Designing an antibody against thioredoxin

Thioredoxin is a small redox protein that uses a pair of cysteines to reduce disulfide bonds in other proteins. The site targeted here covered its active-site motif, the start of the adjoining helix and neighbouring loops. The binder was an antibody Fv, made of paired heavy and light variable domains.

Target sequence: MSDLIINTTDANFDQDVLQSDVPVLVDFWATWCGPCKAIAPILEDLATEYQGKVKIVKVDVDNNPQAASRFGIRNIPTLFVFKGGEKVDSVMGLQPKAELAKVLDKHL

Starting design: VH: EVQLVQSGAEVKKPGSSVKVSCKASGYTFTTYYMSWVRQAPGQGLEWMGEIFAYIDTTYYAQKFQGRVTITADESTSTAYMELSSLRSEDTAVYYCARGSNDLQFSAEYWGQGTLVTVSS VL: NFMLTQPHSVSESPGKTVTISCTRSSGSNGFGYVQWYQQRPGSAPTTVIYRDNERLSGVPDRFSGSIDSSSNSASLTISGLKTEDEADYYCQSLDSKSKSGVFGGGTKLTVL

Structure prediction before any mutation:
Amino acid sequence: MSDLIINTTDANFDQDVLQSDVPVLVDFWATWCGPCKAIAPILEDLATEYQGKVKIVKVDVDNNPQAASRFGIRNIPTLFVFKGGEKVDSVMGLQPKAELAKVLDKHL
Amino acid sequence: EVQLVQSGAEVKKPGSSVKVSCKASGYTFTTYYMSWVRQAPGQGLEWMGEIFAYIDTTYYAQKFQGRVTITADESTSTAYMELSSLRSEDTAVYYCARGSNDLQFSAEYWGQGTLVTVSS
Amino acid sequence: NFMLTQPHSVSESPGKTVTISCTRSSGSNGFGYVQWYQQRPGSAPTTVIYRDNERLSGVPDRFSGSIDSSSNSASLTISGLKTEDEADYYCQSLDSKSKSGVFGGGTKLTVL
């Protein structure tokens, strides 16, 4: 299960996200963030359901402040959809799985 | 519509505890932060703490750590703030405030306030 | 710890424009989102500005919020000032270091 989700770093962000051949859902999170913890099992479900179609990547903002600063992250959770190396969509805060799925489907 | 209805005013003696309730309606109670803010007479607003009830996660301001307990009862959509070891300087109006699901320490909607008076 | 500094009071005549400042103390990385609350005498606070510049439903468009990153400050601007705008105004932001909320000291607006 957890093997489907990539925990990227400041050093690996470009490779894991910007250079991906499929759309990427990037979750900016932290261990102290309640809504971030609540969304984690939803992301595991989506990783399974979208295997091969969408890559799911997590960025711990406490350990990877450069990626967070680069994209101007000011609240968490923040979820960005990247496609072709460009941010094409964003979602703020805890959302139901169905709503996140709708966002991903827009960019397939 | 979002509504936050708090319990009534209380008069307490020094050294006792008070528990203020905040009943929420008009939204999904567990998926938004609920914050507690107080205001002493003639003073400004002071953040006390908050809860995210979905996973029962709480955060407290350092000033209140060890004296404040914030809880939630999902079945009644009610948040509680309990302050122990009361002193006269704890006399204040206590507010609950609903925040957001992505921004900590913020408030969108406020309860009517609960006056807690601590006197001997 | 960072602090949010507001003027203690401001006053202005009806119909004019007033700006209330909120300045973050030095020694912090970045400036989190700023909220603005209005509190009329004897009443609970209400939220007028959320996330720097977003008005909540029912807030007149003569209220606006802005950020000046170069001066590490936020501003609440009220144009077309009305006597009903007389209230205390508080800014508030996240201190990411201590993971806590911070309120400014409040500004009393008098409409003369």
């Amino acid at each position: 299960m957890s093997d489907l989700i990539i925990n990227t770093t400041d050093a690996n962000f470009d490779q894991d996200v910007l250079q991906s051949d499929v759309p990427v859902l990037v979750d900016f999170w932290a261990t102290w963030c309640g809504p971030c913890k609540a969304i984690a099992p939803i992301l595991e479900d989506l990783a399974t359901e979208y295997q091969g179609k969408v890559k799911i990547v997590k960025v711990d903002v406490d350990n990877n402040p450069q990626a967070a600063s680069r994209f101007g992250i000011r609240n968490i959770p923040t979820l960005f959809v990247f496609k072709g190396g460009e941010k094409v969509d964003s979602v703020m805060g805890l959302q139901p799985k169905a709503e996140l799925a709708k966002v991903l489907d827009k960019h397939l | 519509e979002v509504q936050l209805v708090q319990s009534g005013a209380e008069v307490k003696k020094p050294g006792s505890s008070v528990k203020v309730s905040c009943k929420a309606s008009g939204y999904t109670f567990t998926t938004y932060y609920m914050s507690w803010v107080r205001q002493a007479p003639g003073q400004g607003l002071e953040w006390m703490g908050e809860i995210f009830a979905y996973i029962d996660t709480t955060y407290y301001a350092q000033k209140f750590q060890g004296r404040v307990t914030i809880t939630a009862d999902e079945s009644t959509s009610t948040a509680y703030m309990e302050l122990s070891s009361l002193r006269s300087e704890d006399t204040a109006v206590y507010y609950c405030a609903r925040g957001s699901n992505d921004l900590q320490f913020s408030a969108e909607y406020w309860g009517q306030g609960t006056l807690v008076t601590v006197s001997s | 710890n960072f602090m949010l500094t507001q003027p203690h009071s401001v006053s202005e005549s009806p119909g004019k424009t007033v700006t209330i400042s909120c300045t973050r103390s030095s020694g912090s990385n970045g400036f989190g989102y700023v909220q603005w609350y209005q509190q009329r005498p004897g009443s609970a606070p209400t939220t007028v500005i959320y996330r720097d510049n977003e008005r909540l439903s029912g807030v007149p468009d003569r209220f606006s919020g802005s950020i000046d990153s170069s001066s590490n400050s936020a501003s609440l601007t009220i144009s077309g000032l009305k006597t009903e705008d007389e209230a205390d105004y508080y800014c508030q932001s996240l201190d990411s270091k201590s993971k806590s909320g911070v309120f400014g000291g409040g500004t009393k607006l008098t409409v003369l």

Antibody residues carry the prefix H: or L: for the heavy or light chain, and residues without a prefix belong to thioredoxin. Numbering is sequential along each chain and follows no antibody scheme. All structures and effects were computed rather than measured, by predicting each complex and comparing how the interfaces were rated.

In the starting model, CDR-H2 lay along the stretch from Trp32 to Ala38. CDR-H3 reached Asn75, Ile76, Gly93 and Leu94, while the light chain gathered around Arg74 and also touched Trp32. This design served as the first lead.

Design 1. H:Y59W and L:D52Q were made together, and predicted binding was reduced. H:Tyr59 had rested against Trp32 and hydrogen bonded to its backbone, while L:Asp52 had formed a salt bridge with Arg74. Tryptophan lacks the tyrosine hydroxyl and glutamine lacks the negative charge, so either loss could have mattered. The variant could not be placed reliably on the target, and neither substitution was kept.

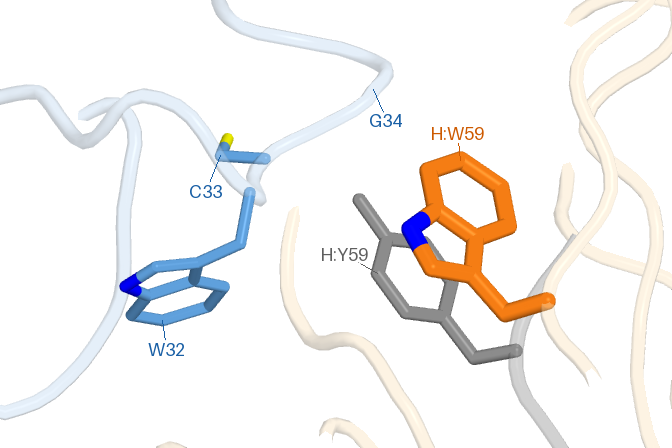
H:Y59W beside Trp32, Cys33 and Gly34, with the old side chain in gray, the new one in orange and target residues in blue. In every panel, a dashed line is a polar contact in that particular model; the description keeps to bonds found in a majority of the models.

Design 2. H:N101L, in CDR-H3, was expected to hurt binding. The asparagine had sat against Gly93 and made a hydrogen bond to the backbone of Leu94. Leucine is similar in size but has no polar group to offer an exposed backbone, which may explain the result. Its own contacts were uncertain because no dependable binding geometry emerged, and the starting design remained the current lead.

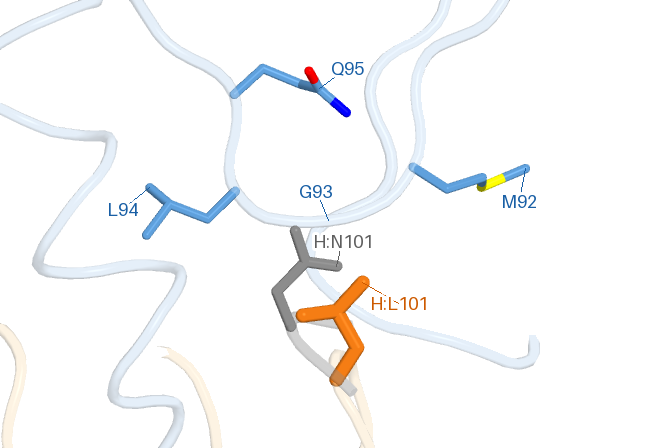
H:N101L next to the target segment from Met92 to Gln95.

Design 3. Pairing H:F52V with H:N101D reduced predicted binding. The ring of H:Phe52 in CDR-H2 had covered Gly34, Pro35 and Leu94, a span that valine would struggle to match. Aspartate keeps the shape of H:Asn101, but adds a charge and cannot donate a side-chain hydrogen bond. The modelled complex was too uncertain to show the new contacts, and the pair was dropped without either being singled out as the cause.

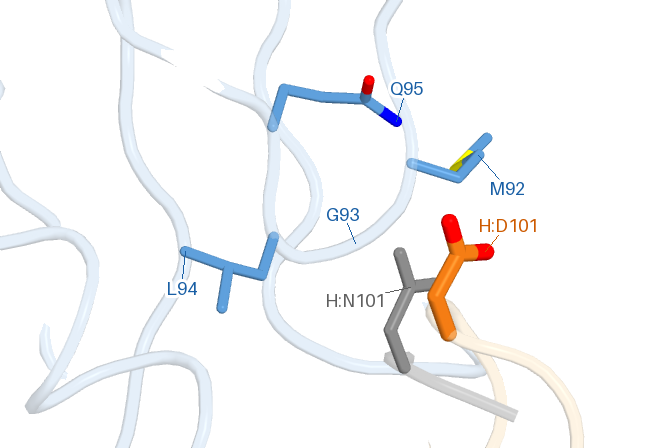
H:N101D laid onto the earlier design's pose, with target residues Met92 to Gln95.

Design 4. With H:I55V in CDR-H2, predicted binding was improved. Valine is one carbon smaller than isoleucine, yet it touched the same residues at the start of the helix: Gly34, Lys37 and Ala38. Elsewhere, H:Asn101 gained packing against Leu94. The shorter side chain may have let the antibody settle more comfortably, although the local contacts did not reveal why. This design became the current lead.

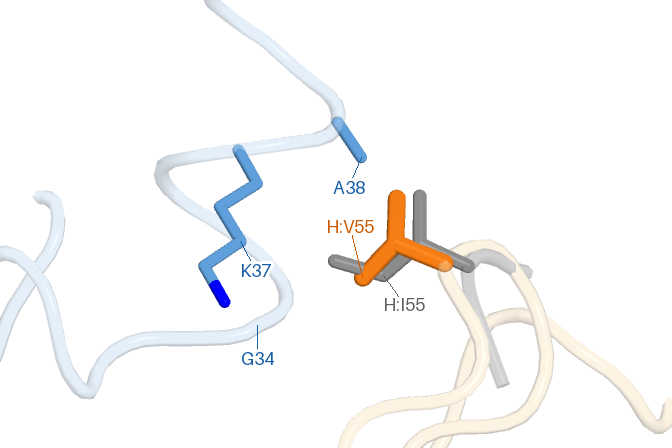
H:I55V alongside Gly34, Lys37 and Ala38 of the target.

Design 5. Predicted binding was reduced by H:N101Y. In the current lead, the asparagine fitted against Gly93 and Leu94 while bonding to the Leu94 backbone. Tyrosine can form hydrogen bonds too, but its hydroxyl sits at the far end of a bulky ring. As with leucine, the likely problem was the loss of a compact amide next to the backbone, though no trustworthy pose was available to confirm it. The asparagine stayed.

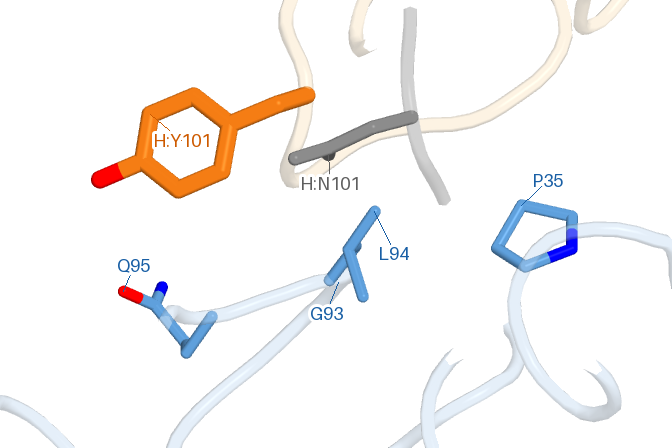
H:N101Y with the target's Pro35, Gly93, Leu94 and Gln95.

Design 6. The combination of H:D102Q and L:G32E was expected to hurt. H:Asp102 in CDR-H3 had hydrogen bonded to Asn75 through its side chain, paired backbone to backbone with Ile76 and touched Gly93. The longer glutamine reached Met92 instead, packing there and bonding to its backbone, and held Asn75 only through its own main chain. In CDR-L1, the backbone hydrogen bond from L:Gly32 to Arg74 gave way to a glancing contact, despite glutamate's complementary charge. Either change could have been responsible, and both were discarded.

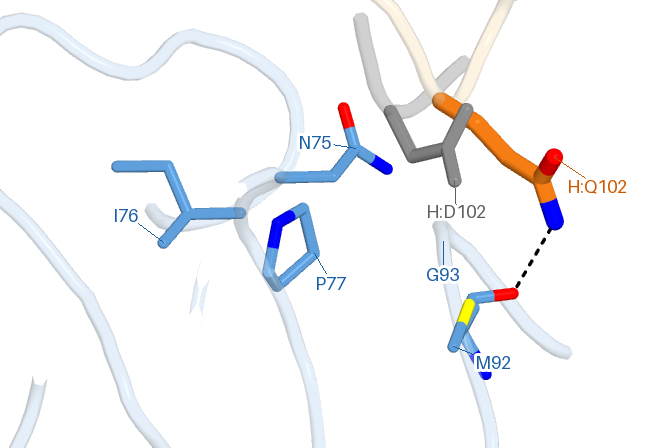
H:D102Q among Asn75, Ile76, Pro77, Met92 and Gly93 of the target.

Design 7. H:V55I, H:T57E and H:N101D together reduced predicted binding. The first reversed the helpful change of design 4, the second put a charge where H:Thr57 had met Gly34, and the third removed the amide at Gly93 and Leu94. The prediction did not settle on a credible complex, so the new contacts were unknown. Aspartate at H:101 had again appeared in a poorer design, but again with other substitutions. The current lead was retained.

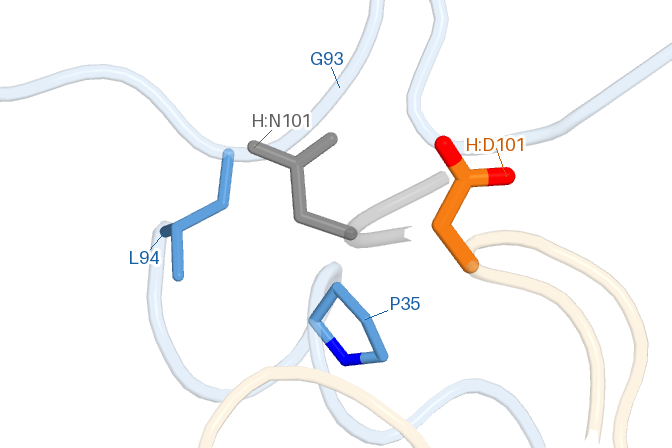
H:N101D near the target's Pro35, Gly93 and Leu94.

Design 8. H:F52Y left predicted binding essentially unchanged. Tyrosine covered Gly34 and Pro35 just as phenylalanine had, suggesting that the shared ring did the work. Nearby, H:Tyr33 gained a hydrogen bond to the Gly34 backbone, and L:Phe31 met Trp32. In exchange, H:Asn101 lost its hold on Leu94 and H:Asp102 lost its backbone pairing with Ile76. These shifts may have cancelled out, and phenylalanine was kept.

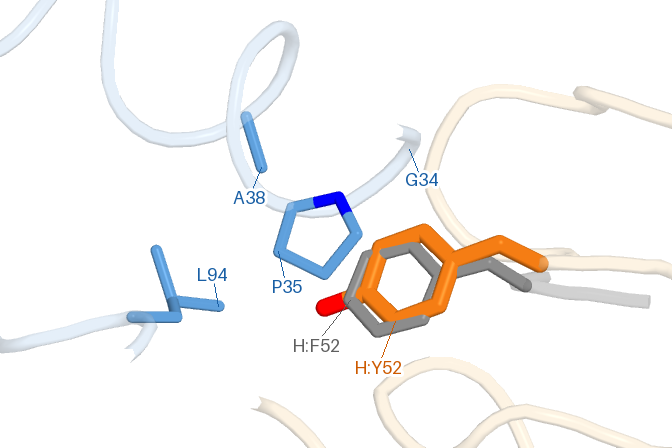
H:F52Y with Gly34, Pro35, Ala38 and Leu94 of the target.

Design 9. Predicted binding was also about the same after H:Y54D. This CDR-H2 tyrosine had leaned on Ala38, which the aspartate only grazed. H:Tyr33 picked up a bond to the Gly34 backbone, while H:Asp102 switched from a side-chain to a backbone bond with Asn75 and lost its pairing with Ile76. The ring at H:54 appeared to contribute little, but replacing it brought no advantage, so the current lead stood.

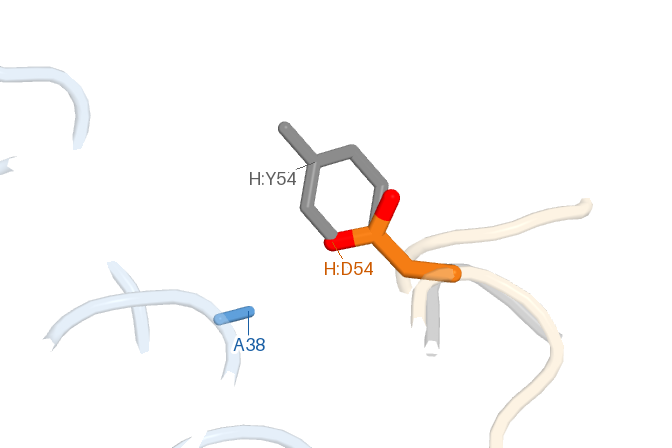
H:Y54D and the target's Ala38.

Design 10. H:T31W and L:Y33P were introduced together, and predicted binding was greatly improved. In CDR-H1, threonine had reached only Leu94, whereas tryptophan spread across Leu94, Gln95 and Pro96. A broad ring is a plausible partner for exposed leucine and proline side chains. In CDR-L1, proline kept the tyrosine's contact with Arg74 but not with Asn75, and may have stiffened the loop. H:Asn101 also gained contact with Pro35, while H:Asp102 left Gly93. Neither substitution was tried alone, so the credit belonged to the pair, and both entered the current lead.

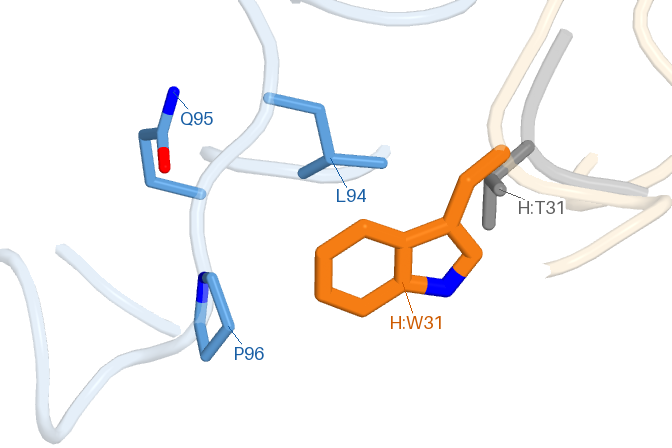
H:T31W beside Leu94, Gln95 and Pro96 of the target.

Design 11. The trio of H:T57N, H:L103N and L:S96R was expected to help. H:Thr57 had only brushed Lys37, but asparagine hydrogen bonded to it and to the Trp32 backbone while resting on Gly34. In CDR-L3, arginine lay against Trp32, where the short serine had made no lasting contact. Position H:103 stayed at the margin, with leucine skimming Arg74 to Ile76 and asparagine skimming only Ile76. Asn75 also gained a backbone bond from H:Asp102 and packing from L:Pro33. Fuller engagement around Trp32 was a likely reason for the gain, though the individual effects were not separated. All three were carried forward.

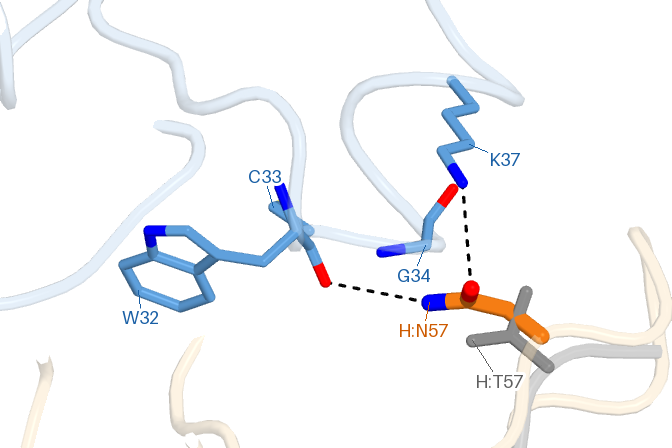
H:T57N with the target's Trp32, Cys33, Gly34 and Lys37.

Design 12. H:D102T reduced predicted binding. Aspartate had bonded to Asn75 through both side chain and backbone while touching Met92. Threonine packed against Ile76 and Met92 but made neither bond. New hydrogen bonds appeared elsewhere, to the backbones of Gly34, Ile76 and Leu94, but H:Asn57 lost its bond to Lys37 and H:Asn101 lost its packing on Pro35 and Leu94. The rearrangement apparently did not make up for the aspartate, which was retained.

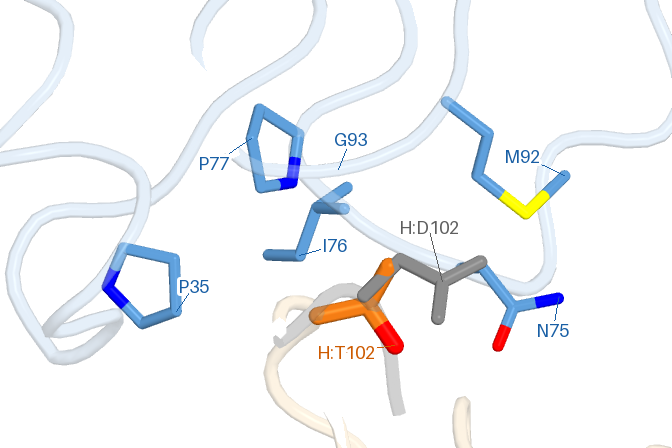
H:D102T with target residues including Asn75, Ile76 and Met92.

Design 13. H:Y54N made no clear difference to predicted binding. The tyrosine's packing against Ala38 was replaced by faint contact with Ala38 and Leu94. Together with design 9, this suggested a peripheral position that could accept a small polar residue, charged or neutral. The current lead kept its tyrosine.

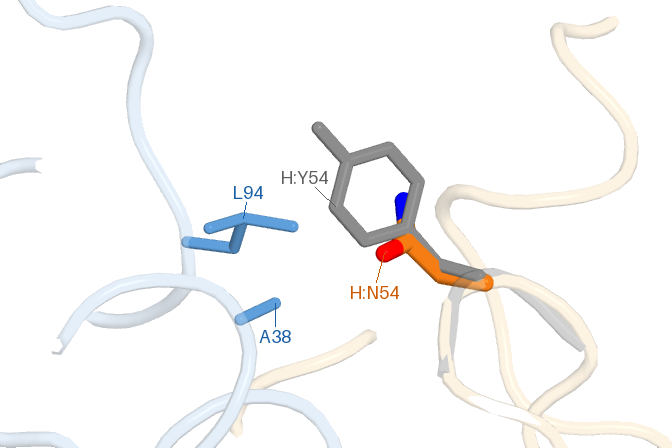
H:Y54N near Ala38 and Leu94 of the target.

Design 14. With H:D102L, predicted binding was sharply reduced. Leucine touched a wide patch made of Asn75, Ile76, Pro77, Met92 and Gly93, but the hydrogen bonds to Asn75 were gone. H:Asn57 lost its bond to the Trp32 backbone, and H:Asn101 no longer packed on Pro35 or Leu94. New bonds to the Gly34 and Leu94 backbones and a contact between H:Asn103 and Trp32 did not compensate. As with glutamine and threonine, the result suggested that a short acidic side chain suited this spot better than extra packing did. The substitution was rejected.

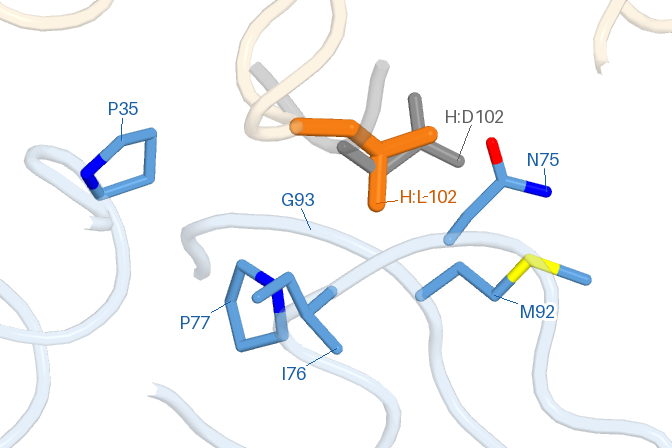
H:D102L with target residues including Asn75, Ile76, Pro77, Met92 and Gly93.

Design 15. After H:W31I, predicted binding was roughly unchanged. Tryptophan had covered Leu94 and Pro96 in the current lead, and isoleucine kept only Leu94. A smaller hydrophobic residue therefore seemed sufficient, which was a reason not to attribute the gain in design 10 to the Pro96 contact alone. Tryptophan stayed in place.

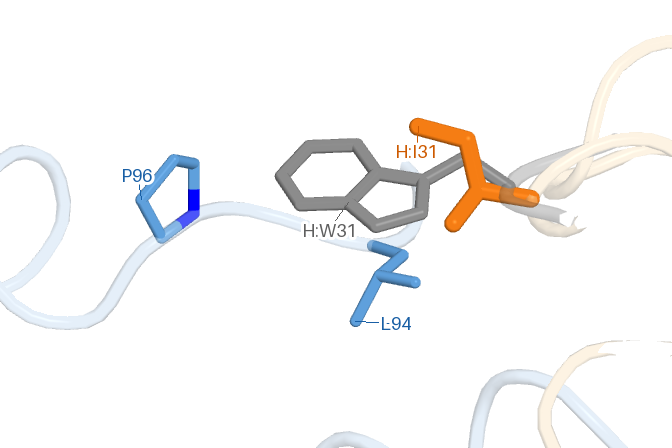
H:W31I beside the target's Leu94 and Pro96.

The best design overall was design 11, whose predicted binding was greatly improved over the start and whose interface was modelled with confidence. It carried H:T31W, H:I55V, H:T57N, H:L103N, L:Y33P and L:S96R.

Final design: VH: EVQLVQSGAEVKKPGSSVKVSCKASGYTFTWYYMSWVRQAPGQGLEWMGEIFAYVDNTYYAQKFQGRVTITADESTSTAYMELSSLRSEDTAVYYCARGSNDNQFSAEYWGQGTLVTVSS VL: NFMLTQPHSVSESPGKTVTISCTRSSGSNGFGPVQWYQQRPGSAPTTVIYRDNERLSGVPDRFSGSIDSSSNSASLTISGLKTEDEADYYCQSLDRKSKSGVFGGGTKLTVL

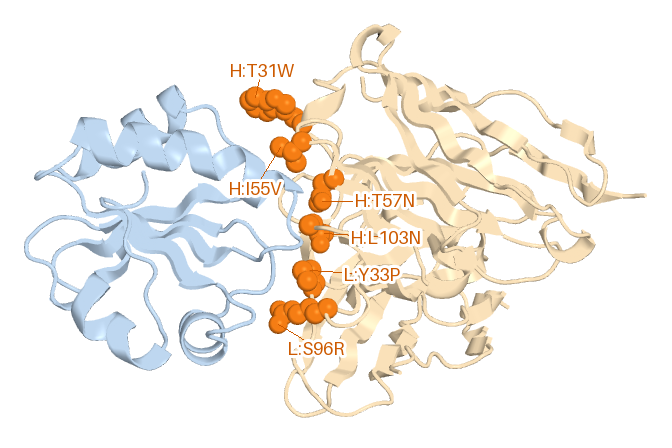
The whole final complex, with thioredoxin in pale blue, the antibody in pale orange and the side chains that differ from the start as orange spheres.

At the centre of this site, the predictions favored short polar side chains in CDR-H3: asparagine at H:101 against the Leu94 backbone, and aspartate at H:102 against Asn75. Every design that replaced either fared worse. The clearest choices to avoid, because they were tested alone, were leucine or tyrosine at H:101, and threonine or especially leucine at H:102.

Around the active site, the predictions favored valine over isoleucine at H:55 and accepted either phenylalanine or tyrosine at H:52, over Gly34 and Pro35. Position H:54 tolerated small polar residues. A hydrogen-bonding asparagine at H:57 and a long arginine at L:96, both reaching Trp32, were favored as part of a set with H:Asn103.

At the edges, the preferred models combined a hydrophobic residue at H:31, tryptophan or isoleucine against Leu94, with proline at L:33 beside Arg74. They also kept H:Tyr59 on Trp32, and held Arg74 with the backbone of L:Gly32 and the charge of L:Asp52. Those last three were changed only in combinations, all expected to hurt, so the cautious choice is to preserve them and seek added contact around an intact polar centre.